# Mutations in a nanobody designed against a Bacillota CRM domain-containing protein

The starting design was a 124-residue nanobody (VHH) whose CDR2 lay against a helix of the target, a CRM domain-containing protein from Bacillota, while its CDR3 ran along a neighboring strand. All structures and outcomes here were computed, so each verdict reflects a prediction about the interface and not a measured affinity.

Target sequence: MLNNQDKKYLRGLAQNLSPLVQIGKSGLSMNVYDTLDTALEAHELVKVNLLKTAPLETREAAIECAANTHAEVVHIVGRTFILYRRSKENKLGLKK

Starting nanobody: EVQLVESGGGVVQPGGSLRLSCAASGFTFSLFIMYWYRQAAGIERELIASIIPNGGTRYVDSVKGRFTISRDNSENTMYLQMNSLRAEDTGLYYCAAVDVSGGTLNADDDYDYWGQGTLVTVSS

Numbering is sequential along each chain, and residues belong to the nanobody unless marked as the target's. On the helix, Arg58 formed salt bridges with target Asp34 and Asp37, Ser50 hydrogen-bonded to target Asp34, and Pro53 and Val100 rested against target Thr38. Along the strand, Leu105 and Ala107 paired their backbones with the target's Leu20–Gln22 segment. Each trial was built on and compared with the incumbent, the best design at that point.

## Trial 1: p.Tyr35Ser + p.Ile52His

Tyr35 in CDR1 lay against target Asn31, and Ile52 in CDR2 against target Asp34 and Asp37. Changing them to serine and histidine gave a predicted loss. No reliable pose emerged; removing an aromatic ring or crowding the helix could have been responsible.

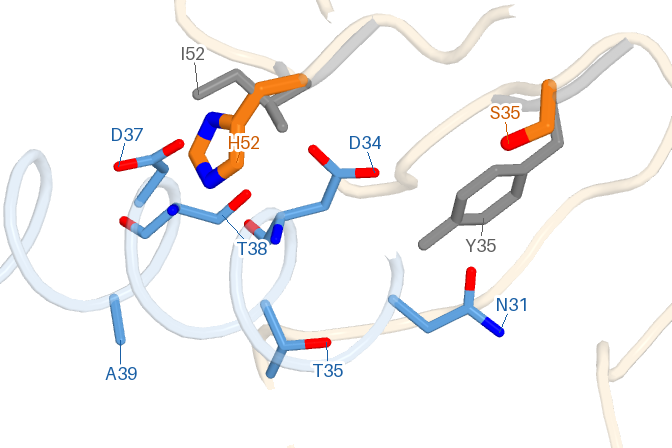
The p.Tyr35Ser + p.Ile52His variant is overlaid on the earlier pose, with old side chains gray, new ones orange and target residues, including Asn31, Asp34 and Asp37, blue. Here and below, any dashes link polar atoms that lie close in one sampled model; a bond that most other predictions lack is treated as absent in the text.

## Trial 2: p.Arg58Tyr

Tyrosine replaced CDR2 Arg58, which, besides its salt bridges, contacted target Met30 and Tyr33 and hydrogen-bonded to the backbone of target Asn68. Computed binding went down, and the variant could not be placed confidently. A neutral ring presumably could not substitute for a positive charge between two carboxylates.

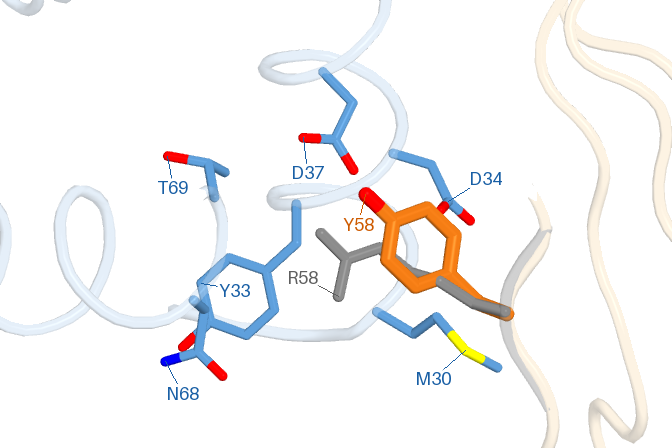
The p.Arg58Tyr variant is overlaid on the earlier pose beside target Met30, Tyr33, Asp34 and Asp37.

## Trial 3: p.Gly103Asp + p.Leu105Ile

In CDR3, aspartate replaced Gly103, which grazed target Leu20, and isoleucine replaced Leu105, which leaned on target Thr35. The pair was computed to be favorable and was carried forward. Ile105 kept the backbone hydrogen bonds and added packing against target Leu20, while Asp103 only brushed target Pro19 and Leu20. Beta-branched isoleucine suits an extended strand and may have helped, although neither mutation was tested alone.

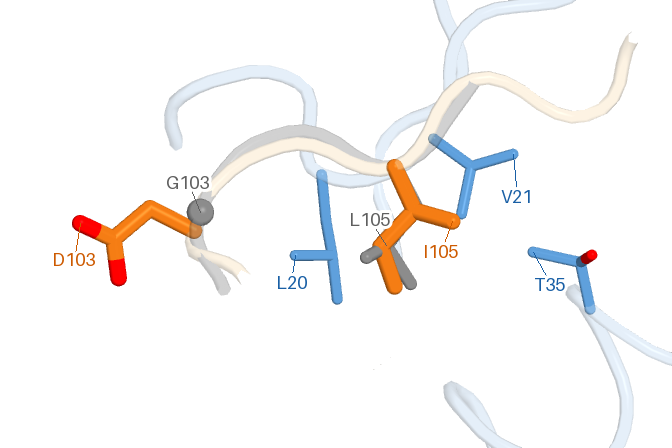
The p.Gly103Asp + p.Leu105Ile sites appear with target Leu20, Val21 and Thr35.

## Trial 4: p.Ile52Thr + p.Asn106Tyr

Ile52, against target Asp34 and Asp37, became threonine, and CDR3 Asn106, scarcely reaching target Gln22, became tyrosine. The variant scored above the incumbent and replaced it. Tyr106 lay across target Gln22 and Leu51, while Thr52 retained only target Asp34. Elsewhere, Asn54 met target Glu41, and Asp108 lost a hydrogen bond to target Gly24 and packing against target Ser26. Either the ring's broader coverage or a more polar residue beside the aspartates could have contributed.

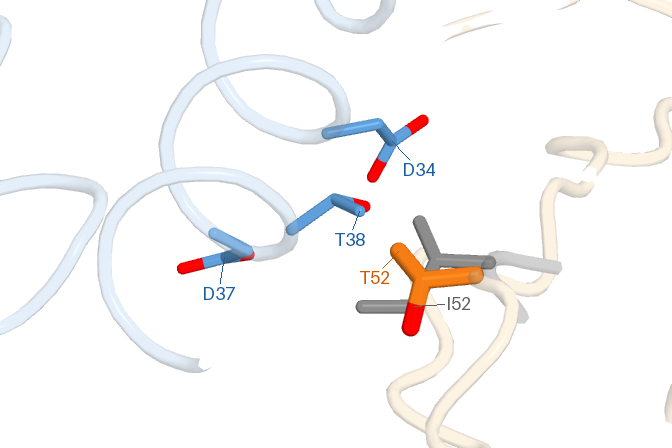
The p.Ile52Thr site appears with target Asp34, Asp37 and Thr38.

## Trial 5: p.Asn54Thr + p.Ala107Val

Threonine replaced CDR2 Asn54, which touched target Glu41, and valine replaced CDR3 Ala107, which touched target Val32. Computed binding was essentially unchanged, so the incumbent stayed. Val107 reached target Asn31 and Thr35 as well, and Asp108 hydrogen-bonded to the backbone of target Lys25 and Ser26, but Thr54 had no lasting contact. Opposing effects may have cancelled.

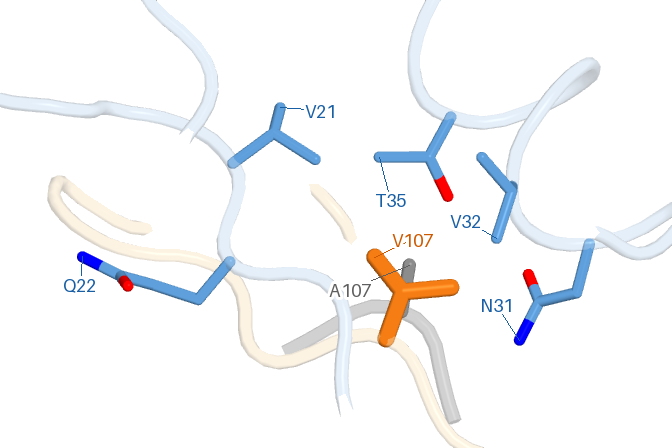
The p.Ala107Val site appears with target Asn31, Val32 and Thr35.

## Trial 6: p.Ala107Val

Ala107, backbone-bonded to target Gln22 and resting on target Val32, was changed to valine alone. This brought a predicted gain, and the mutation was kept. The added contacts of Val107 and Asp108 recurred, suggesting that valine filled spare room between the target's strand and helix. By inference, p.Asn54Thr had offset this benefit, although Asn54 also lost its packing against target Glu41 here.

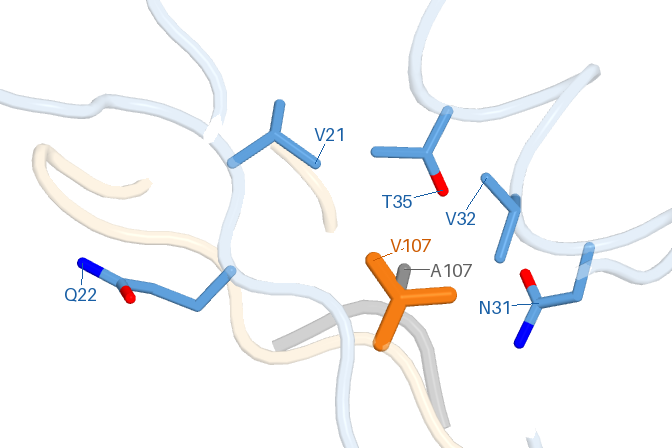
Target Val21, Gln22, Asn31, Val32 and Thr35 are drawn around p.Ala107Val.

## Trial 7: p.Gly56Lys + p.Val98Leu

Neither Gly56 in CDR2 nor Val98 in CDR3 held a persistent target contact. With lysine and leucine in their places, the nanobody was less likely to bind, by the model. Lys56 reached target Asp37, and Leu98 grazed target Thr35. These contacts did not explain the loss, which might have reflected altered loop shape.

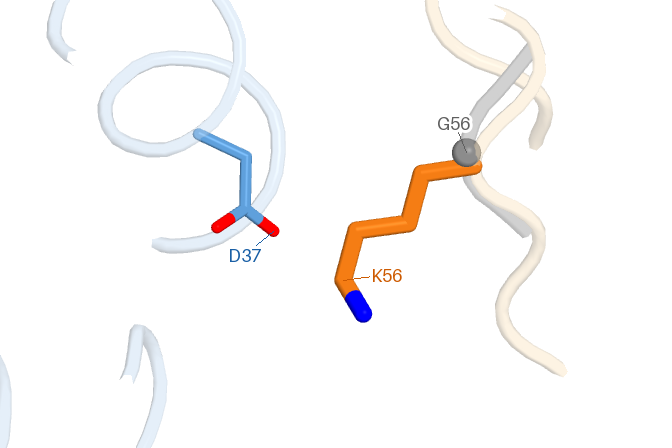
The p.Gly56Lys site appears with target Asp37.

## Trial 8: p.Val107Leu

Val107, nestled among target Asn31, Val32 and Thr35, was lengthened to leucine. Computed binding fell sharply, and no dependable pose was found. Since valine had outscored alanine, the site probably had a size or shape limit that leucine exceeded.

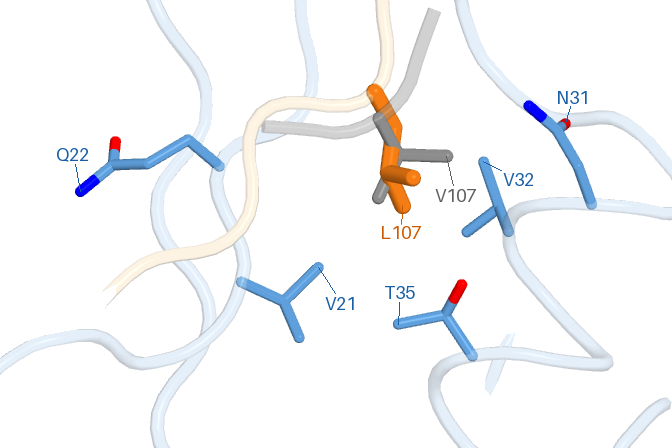
The p.Val107Leu site appears with target Gln22, Asn31, Val32 and Thr35.

## Trial 9: p.Asn54Gly

Asn54, by now only skimming target Thr38 and Glu41, was reduced to glycine. The predicted loss was large. Gly54 made no stable contact, but so little had been given up that contacts alone could not account for the result. Glycine may have loosened the CDR2 turn.

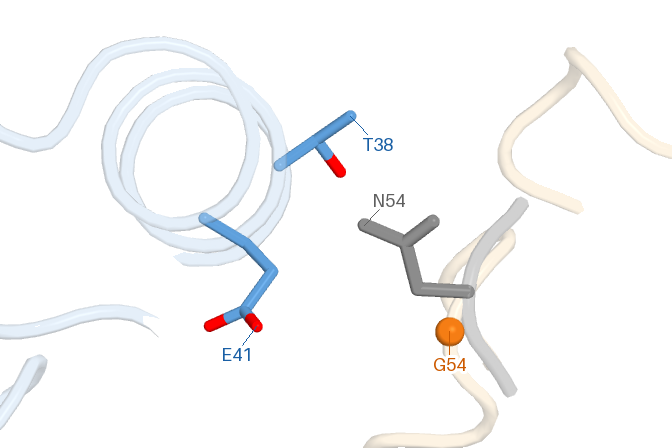
The p.Asn54Gly site appears with target Thr38 and Glu41.

## Trial 10: p.Tyr35Phe + p.Arg58Phe

Phenylalanine replaced both Tyr35, which lay against target Asn31, and Arg58, the partner of target Asp34 and Asp37. The variant scored far below the incumbent and had no trustworthy pose. As in trial 2, removing the positive charge was a likely cause, though the missing tyrosine hydroxyl could also have mattered.

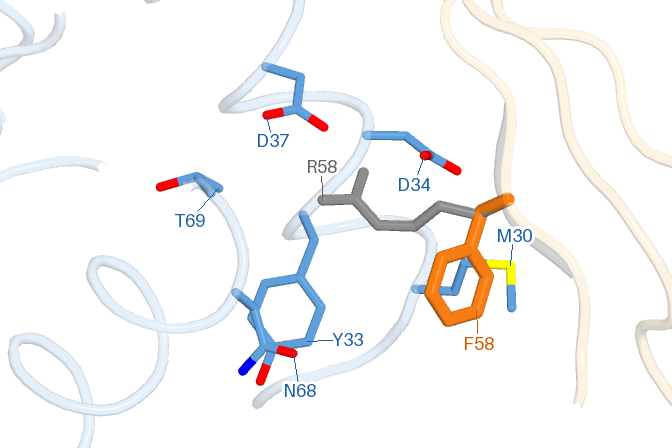
The p.Arg58Phe site is overlaid on the earlier pose beside target Met30, Tyr33, Asp34 and Asp37.

## Trial 11: p.Asp109Glu + p.Asp112Leu

In CDR3, Asp109, in marginal contact with target Ser26 and Ser29, became glutamate, and Asp112, without a regular target partner, became leucine. Computed binding went up, and both mutations were retained. Glu109 just reached target Asn31, Leu112 remained unengaged, and Asp108 lost its hydrogen bonds to target Lys25 and Ser26. The contacts offered no explanation for the gain.

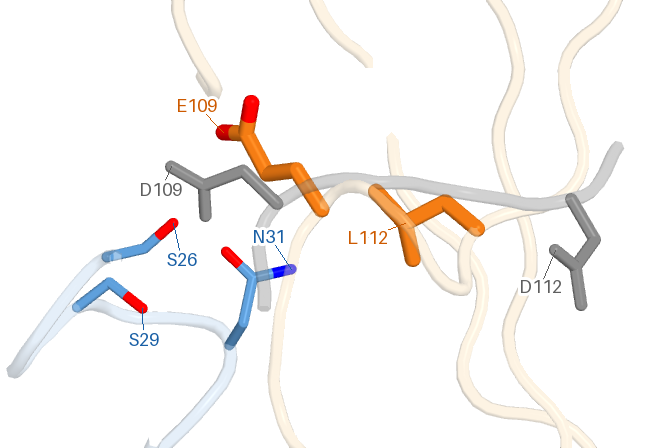
The p.Asp109Glu + p.Asp112Leu sites appear with target Ser26, Ser29 and Asn31.

## Trial 12: p.Ile105Tyr + p.Tyr106Asn

Ile105, against target Leu20 and Thr35, became tyrosine, while Tyr106, across target Gln22 and Leu51, reverted to asparagine. The combination was computed to be strongly unfavorable. Tyr105 kept the existing contacts and added target Ala39, but Asn106 hardly reached its partners. Val107 also lost its backbone bond to target Gln22 and its packing against target Asn31, suggesting that the pair disturbed the strand pairing.

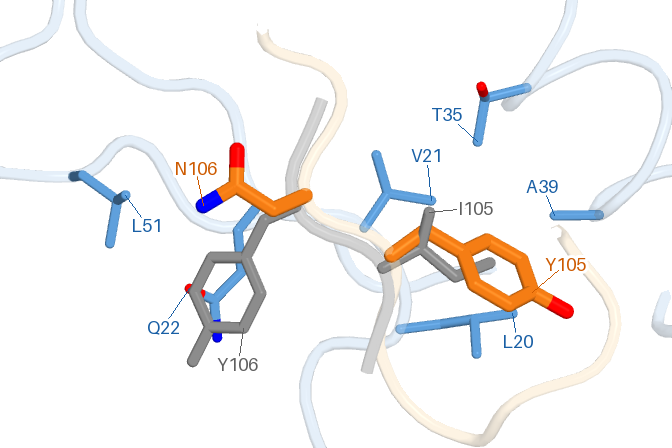
The p.Ile105Tyr + p.Tyr106Asn sites appear with target Leu20, Gln22, Thr35, Ala39 and Leu51.

## Trial 13: p.Ile105Tyr + p.Asp110Glu

Tyrosine again replaced Ile105 beside target Leu20 and Thr35, and glutamate replaced CDR3 Asp110, which in the incumbent formed a salt bridge with target Lys25. The variant scored about level and was not adopted. Tyr105 preserved the isoleucine's contacts, Glu110 only brushed target Lys25, and Asp108 gained a hydrogen bond to target Ser26. This apparent tolerance of Tyr105 pointed toward p.Tyr106Asn as the main liability in trial 12.

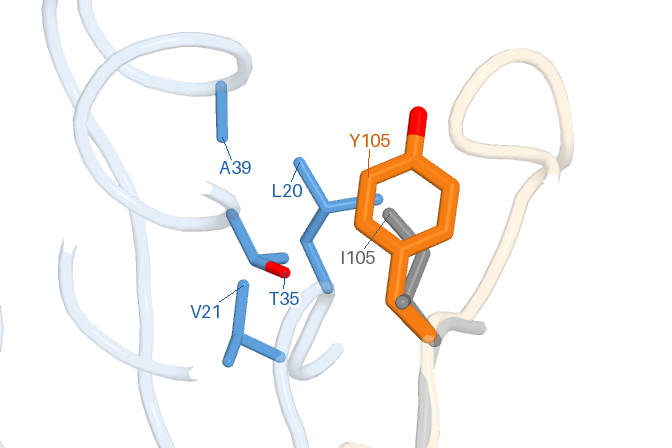
The p.Ile105Tyr site appears with target Leu20, Val21, Thr35 and Ala39.

## Trial 14: p.Gly102Glu + p.Tyr106Asn

CDR3 Gly102, which grazed target Leu20, became glutamate, and Tyr106, covering target Gln22 and Leu51, became asparagine. A large predicted loss followed. Both new residues made only faint contact. Val107 traded packing against target Asn31 for a hydrogen bond, and Asp108 engaged target Gly24 and Lys25. A second steep decline with Asn106 implicated the missing ring, although a cost from Glu102 could not be excluded.

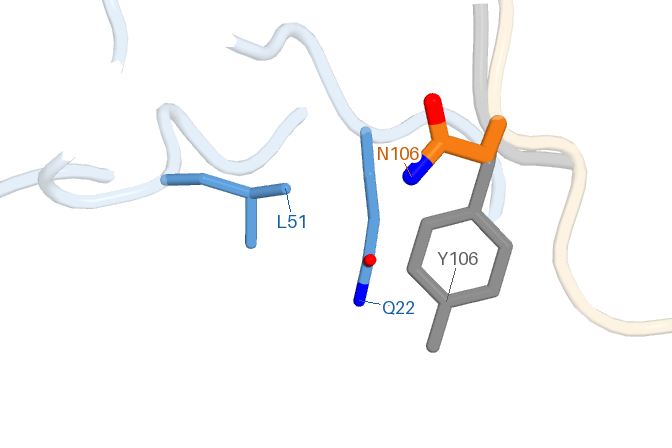
The p.Tyr106Asn site appears with target Gln22 and Leu51.

## Trial 15: p.Thr104Phe + p.Asp108Tyr

Aromatic residues replaced CDR3 Thr104, which rested on target Gln22, and Asp108, which lightly touched target Lys25 and Ser26. By the model, the variant was far less likely to bind. Its placement was uncertain, but bulky rings flanking the paired segment may have kept CDR3 from seating.

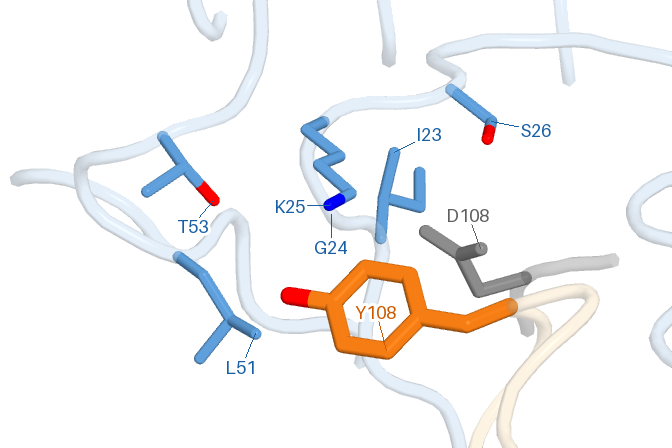
The p.Asp108Tyr site appears with target Gly24, Lys25, Ser26 and Leu51.

## Trial 16: p.Thr52Ile + p.Tyr106Arg

Thr52, against target Asp34, reverted to isoleucine, and Tyr106, against target Gln22 and Leu51, became arginine. Computed binding held roughly steady, leaving the incumbent in place. Ile52 regained target Asp37, and Arg106 still lay against target Leu51. Arginine's long chain may have partly stood in for the ring, as short asparagine apparently could not, though compensation by Ile52 was also possible.

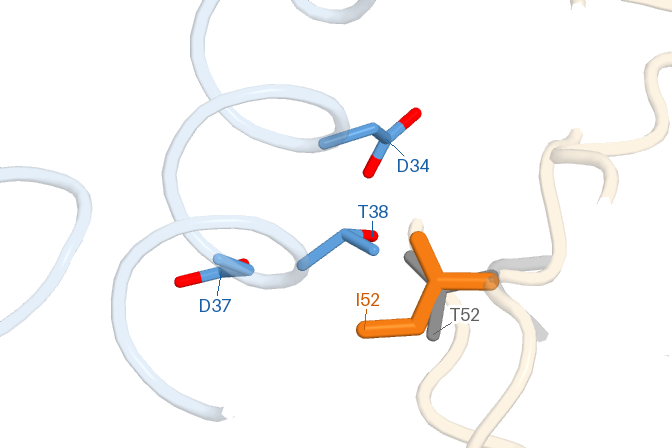
The p.Thr52Ile site appears with target Asp34, Asp37 and Thr38.

## Trial 17: p.Asn54Asp + p.Ile105Tyr

Aspartate replaced Asn54, at the fringe of target Glu41, and tyrosine replaced Ile105, against target Leu20 and Thr35. The variant scored below the incumbent. Tyr105 kept the same partners, whereas Asp54 put a negative charge close to target Glu41. Because Tyr105 had seemed tolerated in trial 13, repulsion or loss of a structural role for asparagine was the likelier cause.

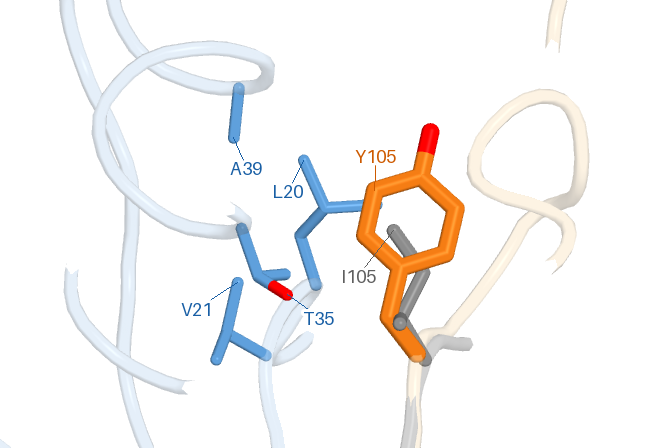
Target Leu20, Val21, Thr35 and Ala39 are drawn around p.Ile105Tyr.

## The final design

The best design came from trial 11 and carried p.Ile52Thr + p.Gly103Asp + p.Leu105Ile + p.Asn106Tyr + p.Ala107Val + p.Asp109Glu + p.Asp112Leu. Its computed binding was far above that of the starting design, and its interface was predicted with confidence.

Final nanobody: EVQLVESGGGVVQPGGSLRLSCAASGFTFSLFIMYWYRQAAGIERELIASITPNGGTRYVDSVKGRFTISRDNSENTMYLQMNSLRAEDTGLYYCAAVDVSGDTIYVDEDYLYWGQGTLVTVSS

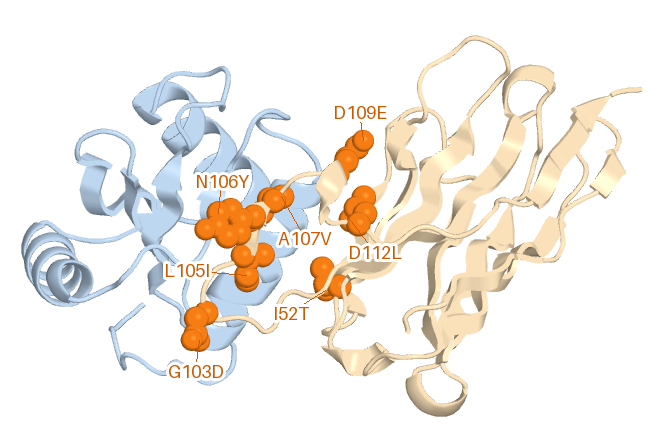
The final complex is shown with the target pale blue, the nanobody pale orange and side chains that differ from the start as orange spheres.

## What the predictions favored against this target

On the helix, the predictions favored a positive charge at position 58, where arginine bridged target Asp34 and Asp37. Ile33, Ser50 and Thr52 also gathered around target Asp34, and Tyr35 hydrogen-bonded to target Asn31. Asparagine appeared preferable at position 54 despite its slight contact.

Along the strand, they favored a CDR3 backbone paired with target Leu20 and Gln22 and bearing closely fitted side chains. Valine at 107, which outscored both alanine and leucine, was the clearest preference. Position 106 suited a side chain long enough to cover target Leu51, such as tyrosine or perhaps arginine, and position 105 suited hydrophobic isoleucine, with tyrosine apparently tolerated.

The predictions argued against aromatic replacements for Arg58, leucine at 107 and glycine at 54. On the weaker evidence of paired mutations, they also disfavored asparagine at 106, an acidic residue beside target Glu41, replacement of Tyr35, enlargement of positions 56 and 98 together, and bulky rings at both 104 and 108.